# Shaping a minibinder against LolB

How can a small helical protein grip a surface where hydrophobic side chains lie among charged groups and backbone that needs hydrogen-bond partners? Covering the former releases water, but covering the latter costs energy unless the binder replaces the water it displaces. That is the problem at this site on the outer-membrane lipoprotein LolB from Burkholderiales.

Every structure here, and every gain, loss or neutral effect, is computed rather than measured.

Target sequence: MLSASLLGGCASVGQKAPVGAETLSGKLSVRVDASTNAPARSESGNFELKGTPDEGQLNLSSPLGTVLAQARWSGQRAWLTTSQGEIAYPDLDTLTQEMLGERLPVAALFDWLRGRPWPGAASQANAAPARPGFQQLGWSVDLARFSEGWITAQRAQPPTVTVRARVDAP

Starting binder, 63 residues: SGYFFLRLYFEASGKAPLYREYRRRARERDPDPSALDLLDEVADALPPAEVAAQRSFIREFED

Predicted structure:
Amino acid sequence: MLSASLLGGCASVGQKAPVGAETLSGKLSVRVDASTNAPARSESGNFELKGTPDEGQLNLSSPLGTVLAQARWSGQRAWLTTSQGEIAYPDLDTLTQEMLGERLPVAALFDWLRGRPWPGAASQANAAPARPGFQQLGWSVDLARFSEGWITAQRAQPPTVTVRARVDAP
Amino acid sequence: SGYFFLRLYFEASGKAPLYREYRRRARERDPDPSALDLLDEVADALPPAEVAAQRSFIREFED
């Protein structure tokens, strides 16, 4: 649970870092089930997510810290920087399609990783006896272990994509 | 697609042919490999410390 989510993403000058200095970081795993066009795949690494859904940065590195990719966006544009150079994309969703073979709702991850639905789309909270969480954008977000820093998001529409994250404590 | 982090690692290391070989092998294997099976397929091509870190990381996600 990050203080920034409780404060709506703003920080005051002084004892708190400026808004642009706030960071969500941790471990991330993405699995995509096999389909007729591609084998099953599962990748994991460290992530660092900065900024806001409208302007921000996602850094990906190996578990030992080798920098693999930096995604940056501002407005409706996105850029991916790797060892091979920089490529521009029309938006973050297109960037994730190229990187991972499946679109991920990165803008929503800012809120999902803080344990809440993204305000930019309708959501439906899970009702007992279902596990704590919600449905949004065609994903099921499981918050049963959120107090331990775990979030799981799964898109059931084939091919099933499962994103698991362990968010670092501040 | 497939092996995204591995692709980036091999590109950064100048080892693009290894990525292509491992991607080719992926199309021939059982369609439902575990994450540890996937790591074992490429372990020889990674530094041992990286393999150990990735194995530990994968185990954190196991239920």

Each round makes substitutions in the incumbent, the best design so far, and is judged against it.

## Round 1: A to F at position 12, E to L at position 62

Does this pair compromise recognition of the target? Yes, predicted recognition suffers, and the starting design stays.

In the binder's first helix, A12 hydrogen-bonds through its backbone to target S83, while E62 in the fourth only grazes target R164. The variant cannot be placed reliably, so crowding by the new ring is just a possibility.

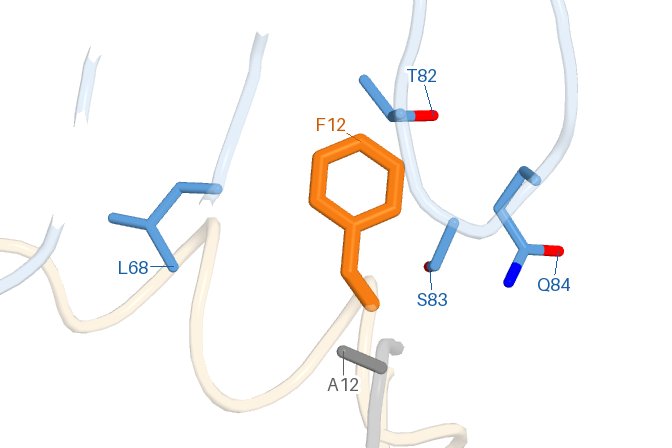
A to F at position 12, laid onto the earlier pose near target L68, T82, S83 and Q84, with the old side chain gray, the new one orange and target residues blue. In every panel, a dashed line is a polar contact in that particular model; some don't hold up in repeat predictions, and the text doesn't count them.

## Round 2: Y to N at position 3, A to K at position 12, Q to W at position 54, S to A at position 56

What affinity change is expected? A large increase, making this variant the incumbent.

Y3 hardly reached the target, whereas N3 hydrogen-bonds to its S42 backbone. K12 keeps the bond to target S83, lies against T66 and bonds to the V67 backbone. W54 covers target S62 as well as the P63 that glutamine touched. Position 56 makes no lasting contact either way. New backbone bonds and broader packing plausibly outweigh a lost bond from binder E50 to target S62, though no single substitution can claim the gain.

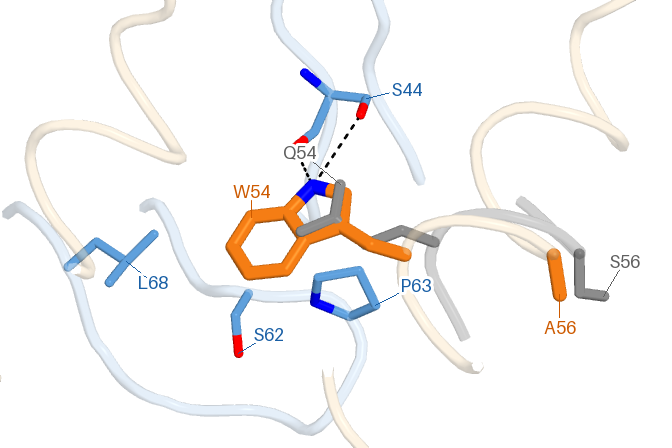
Q to W at position 54 and S to A at position 56, with target S44, S62, P63 and L68.

## Round 3: G to A at position 2, K to A at position 12, L to A at position 38, E to D at position 62

Is this set favourable or unfavourable for binding? Unfavourable, by prediction, so it is dropped.

A12 gives up lysine's contacts with target T66 and V67, and A38, in the third helix, loses leucine's packing against target R41 and S42. Positions 2 and 62 remain marginal. The two truncations to alanine are the likely cost.

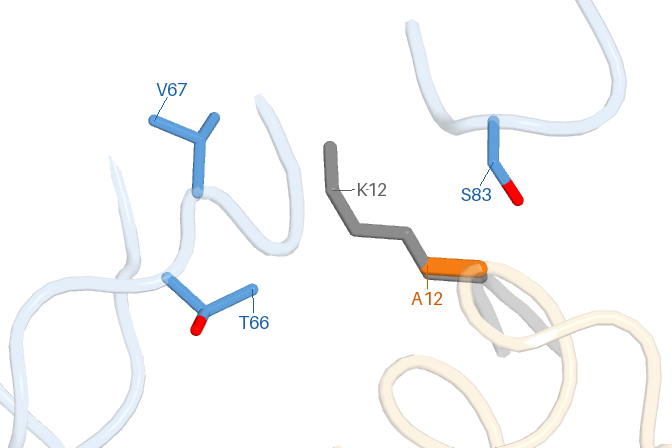
K to A at position 12, with target T66, V67 and S83.

## Round 4: S to E at position 34, W to F at position 54

True or false: this pair costs some binding? True, in the model, and the incumbent stays.

F54 still meets target S62 and P63, though with a smaller ring. Loop residue 34 loses its faint touch on target R31, and binder D32 and P33 lose their bonds to that arginine. Binder K12 also releases target V67. Either substitution could be responsible.

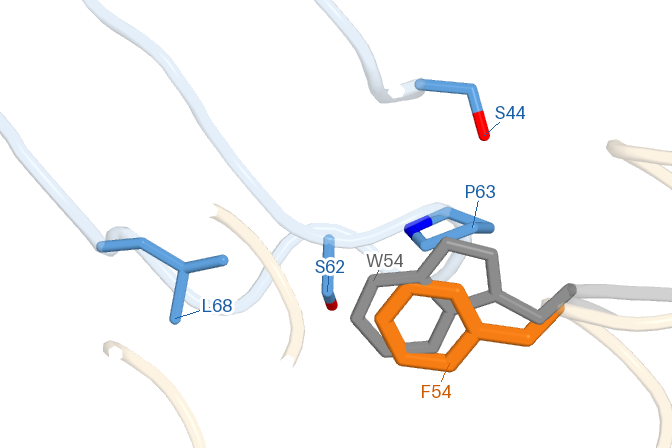
W to F at position 54, with target S44, S62, P63 and L68.

## Round 5: S to P at position 34, L to R at position 38, A to Y at position 49, F to N at position 61

Does the binder now attach better? No, it is predicted to attach far less well, and the set is discarded.

In the incumbent, F61 of the fourth helix nestles among target K27, L28, S29, W150, R164 and A165. Small, polar asparagine probably cannot replace that ring, and R38 might repel target R41. With no dependable pose for the variant, both ideas remain inferences.

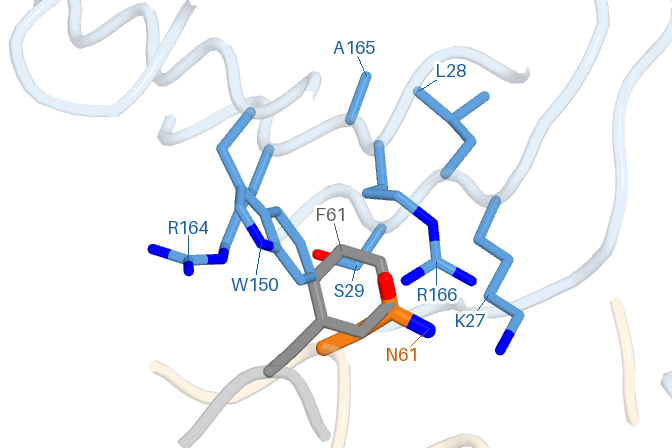
F to N at position 61, with target K27, L28, S29, W150 and R164.

## Round 6: F to S at position 5, D to V at position 63

Do these substitutions compromise recognition? No, predicted recognition is about the same, and the incumbent is kept.

F5 in the first helix spans target E43, S44, G45, L60 and L68. S5 instead bonds to the target's S42 backbone, the pose shifts, and binder R7 forms a salt bridge with target E43. Position 63 loses only a glancing contact. New polar interactions may offset the missing ring.

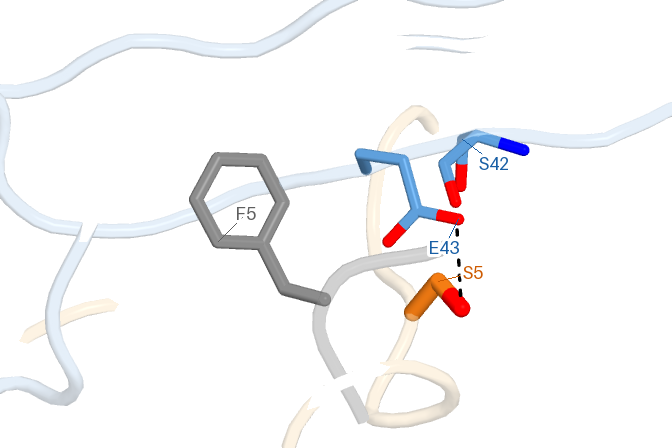
F to S at position 5, with the old binder laid onto the new pose beside target S42 and E43.

## Round 7: A to R at position 35, F to K at position 61

What is the expected change in affinity? A decrease, so neither is kept.

K61 preserves the backbone bond to target R164 but none of the ring's packing, and its charge may sit poorly near target K27 and R164. R35 finds no steady partner, and the adjacent binder loop lets go of target R31.

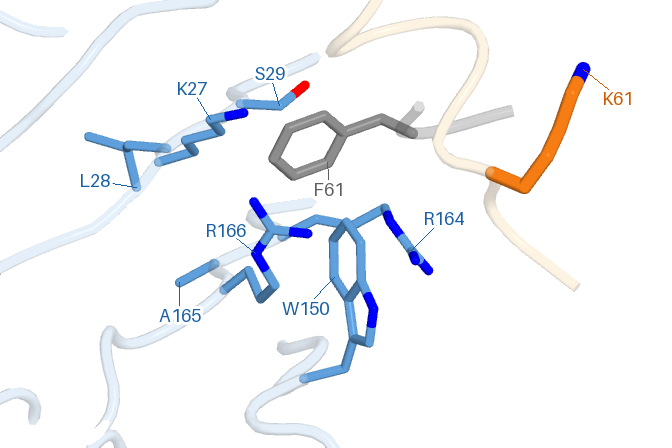
F to K at position 61, with target K27, W150, R164 and R166.

## Round 8: R to Y at position 27, A to L at position 53

Is this pair favourable or unfavourable? It is computed to be unfavourable, and the incumbent stands.

Y27 in the second helix still rests on target P39 and adds a bond to the A40 backbone. L53 touches target L64, as alanine did. Elsewhere, binder Y9, P33 and L38 lose contacts with target T66, R31 and R41 respectively. Those losses may matter, since the local contacts do not explain the decline.

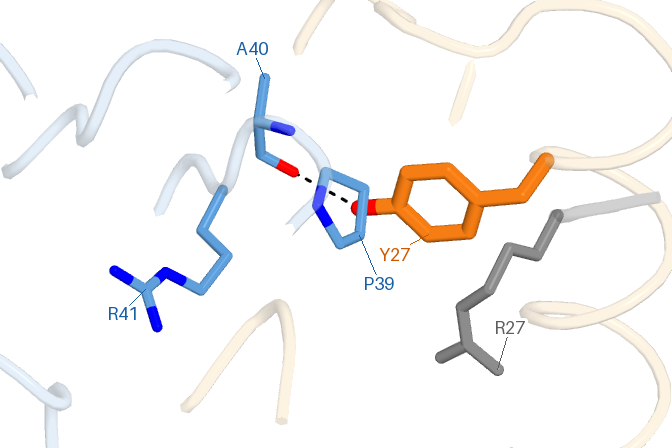
R to Y at position 27, with target P39, A40 and R41.

## Round 9: R to A at position 27, W to Y at position 54

True or false: these changes sacrifice some binding? True, predicted binding falls, and both are set aside.

A27 no longer reaches target P39, and Y54 holds target P63 but not S62. Binder E50 regains its bond to that serine, apparently too little to repay the reduced packing.

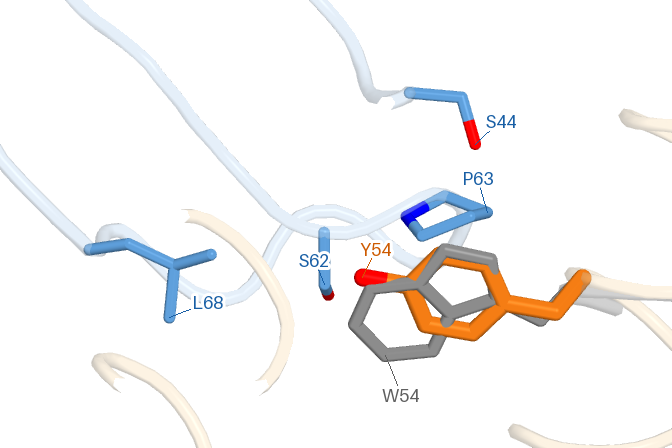
W to Y at position 54, with target S44, S62, P63 and L68.

## Round 10: A to E at position 49, F to M at position 57

Does this version attach better than before? Yes, according to the prediction, and it becomes the incumbent.

Both positions lie in the fourth helix. E49 leans on target L64, which alanine only brushed, and M57 keeps phenylalanine's partners, target K27, S44, G45 and P63. Binder E50 now bonds to target S62 and the L64 backbone, while binder A53 gains target P63. Flexible methionine may let the helix settle, though its effect cannot be separated from that of E49.

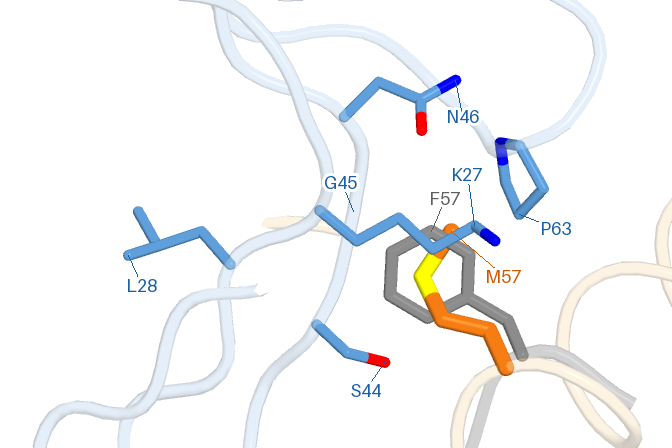
F to M at position 57, with target K27, S44, G45 and P63.

## Round 11: E to R at position 50, F to A at position 61

Is recognition compromised here? Yes, severely in the prediction, so the incumbent remains.

No trustworthy pose emerges. Arginine presumably cannot accept the hydrogen bonds that glutamate makes with target S62 and L64, and alanine would leave the patch around target W150 largely uncovered.

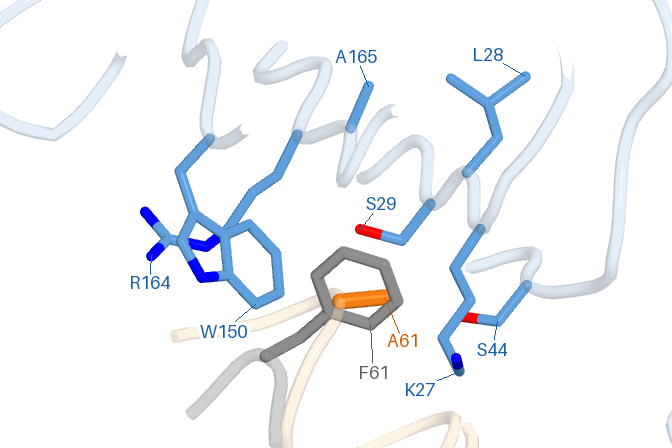
F to A at position 61, with target K27, L28, S29, W150 and R164.

## Round 12: F to H at position 4, L to E at position 8, M to A at position 57, F to Y at position 61

How is affinity expected to change? It drops sharply, and nothing carries forward.

H4 loses the hydrophobic target residues L60, M99 and L100, and A57 retains only target P63. E8 keeps leucine's partners and adds bonds to target S83. Y61 bonds to the target backbone at K27 and L28 but loses packing against R164 and A165. Extra hydrogen bonds seem a poor exchange for nonpolar contact here.

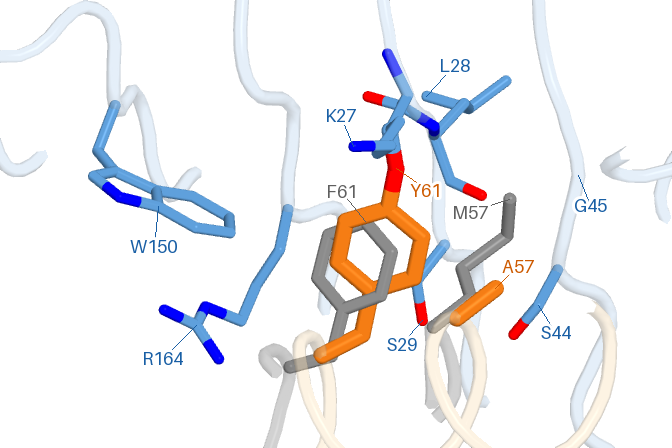
F to Y at position 61 and M to A at position 57, with target K27, L28, S44, G45 and W150.

## Round 13: S to Y at position 1, L to M at position 8

Is this pair favourable or unfavourable for binding? Neither; it looks neutral in the model, leaving the incumbent in place.

M8 sits against target L68 and T82 just as leucine did, consistent with their similar size and character. Y1 gains contact with target R41, to no evident benefit.

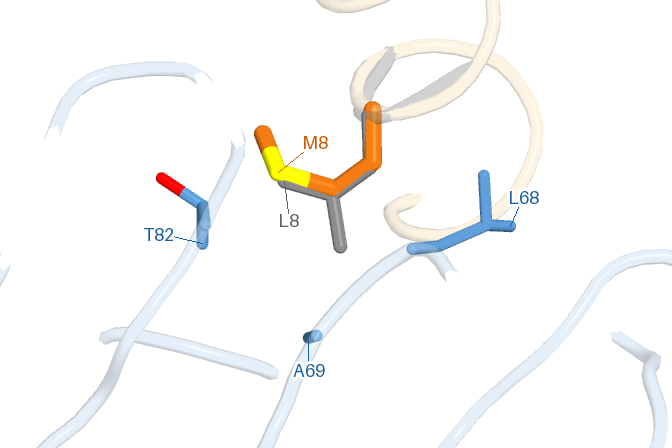
L to M at position 8, with target L68, A69 and T82.

## Round 14: F to Y at position 4, E to D at position 11, D to S at position 32, F to Y at position 61

True or false: this set gives up some binding? True, as computed, and it is not retained.

Y4 keeps target M99 but loses L60 and L100. Y61 keeps target K27 and W150 and reaches R166, but leaves L28, R164 and A165. The shorter D11 only skims target Q84, and S32 has no stable contact. The added ring hydroxyls may disturb both packing sites.

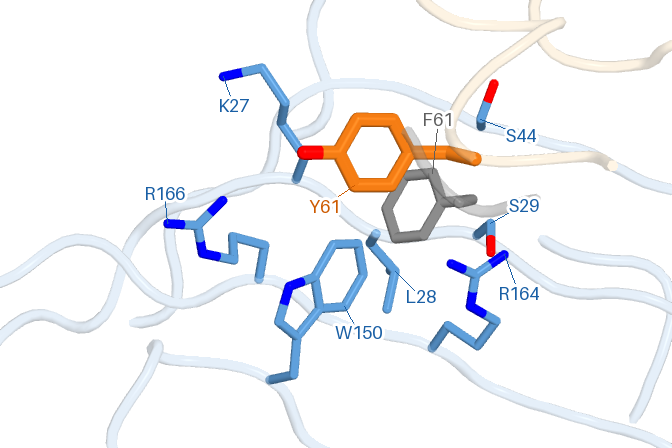
F to Y at position 61, with target K27, S29, W150, R164 and R166.

## Round 15: F to K at position 5, Y to N at position 9, E to T at position 50, F to E at position 61

Would the binder attach better after these changes? No, modelled attachment is far weaker, and the incumbent holds.

The variant has no convincing placement. It removes the rings of F5, F61 and Y9, the last of which lay on target S62, T66 and L68, along with the hydrogen-bonding carboxylate of E50. Both main contact helices probably lose their footing.

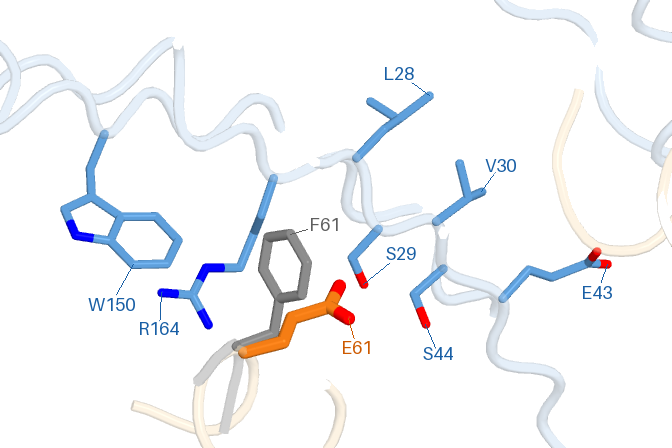
F to E at position 61, laid onto the earlier pose near target L28, S29, W150 and R164.

## Round 16: F to L at position 4, E to A at position 41

Does this pair compromise recognition? No, predicted recognition improves, giving a new incumbent.

L4 keeps target M99 and L100, gives up L60, and packs against E43 instead of bonding to it. Binder position 41 makes no steady contact before or after. Binder D32 gains a bond to the target's A40 backbone, while K12 loses its bond to target S83. Leucine may fit more easily, but an indirect effect of A41 is also possible.

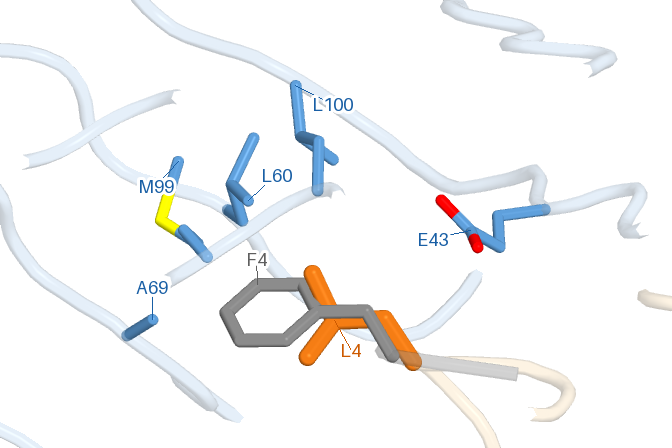
F to L at position 4, with target E43, L60, M99 and L100.

## Round 17: E to F at position 11, D to N at position 32

What affinity change is expected for this variant? A decrease, so the incumbent stays.

F11 meets target Q84, as glutamate did, without finding new partners. N32 loses aspartate's bond to the target's A40 backbone, and binder N3 loses its bond to target S42. Those missing bonds may account for the decline.

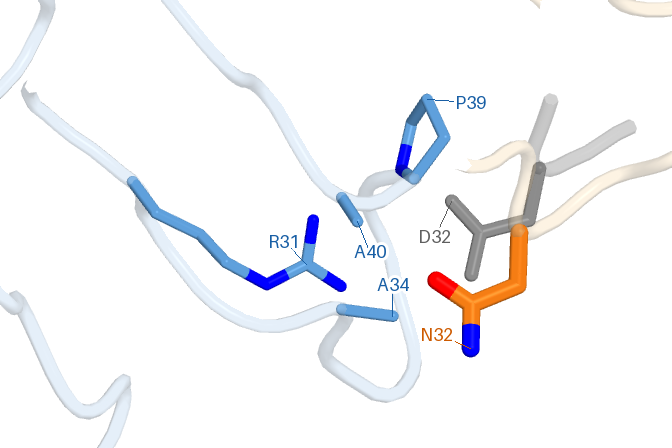
D to N at position 32, with target R31, A34, P39 and A40.

## What does this target want from a binder?

The best design is that of round 16, which also carries the substitutions of rounds 2 and 10. It is predicted to bind far better than the start.

Final sequence: SGNLFLRLYFEKSGKAPLYREYRRRARERDPDPSALDLLDAVADALPPEEVAAWRAMIREFED

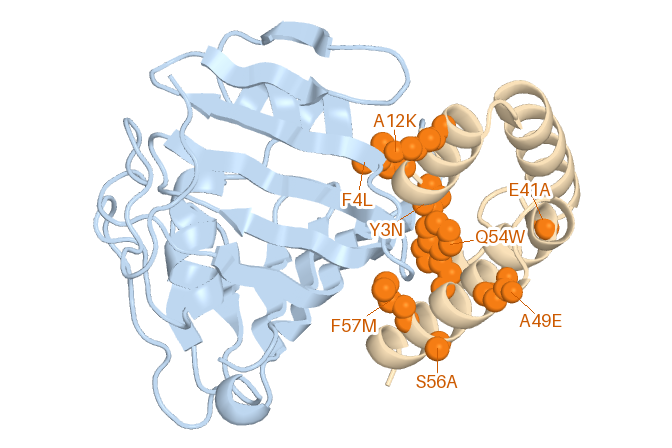
The final complex, with the target pale blue, the binder pale orange and side chains that differ from the start as orange spheres.

The predictions favour an interface carried by the binder's first and fourth helices, although substitutions always came in groups, so each preference is an inference.

In the fourth helix, the most consistent preference is phenylalanine at 61, against target W150 and its neighbours. Every variant replacing it fares worse, even with tyrosine. Tryptophan at 54 and methionine at 57 are favoured around target P63, as is glutamate at 50 for bonding to target S62 and the L64 backbone.

In the first helix, the predictions favour leucine at 4 against target M99 and L100, leucine or methionine at 8, and lysine at 12 reaching the target's V67 backbone. Binder F5 and Y9 cover target L68, though a shifted pose tolerates serine at 5. In the binder's loops, asparagine at 3 and aspartate at 32 supply further bonds to the target backbone.

The changes to avoid, on these predictions, are polar groups at 4 or 61, smaller rings at 54, and trimming 12, 57 or 61 to alanine. New hydrogen bonds appear most useful when the nonpolar packing around them is preserved.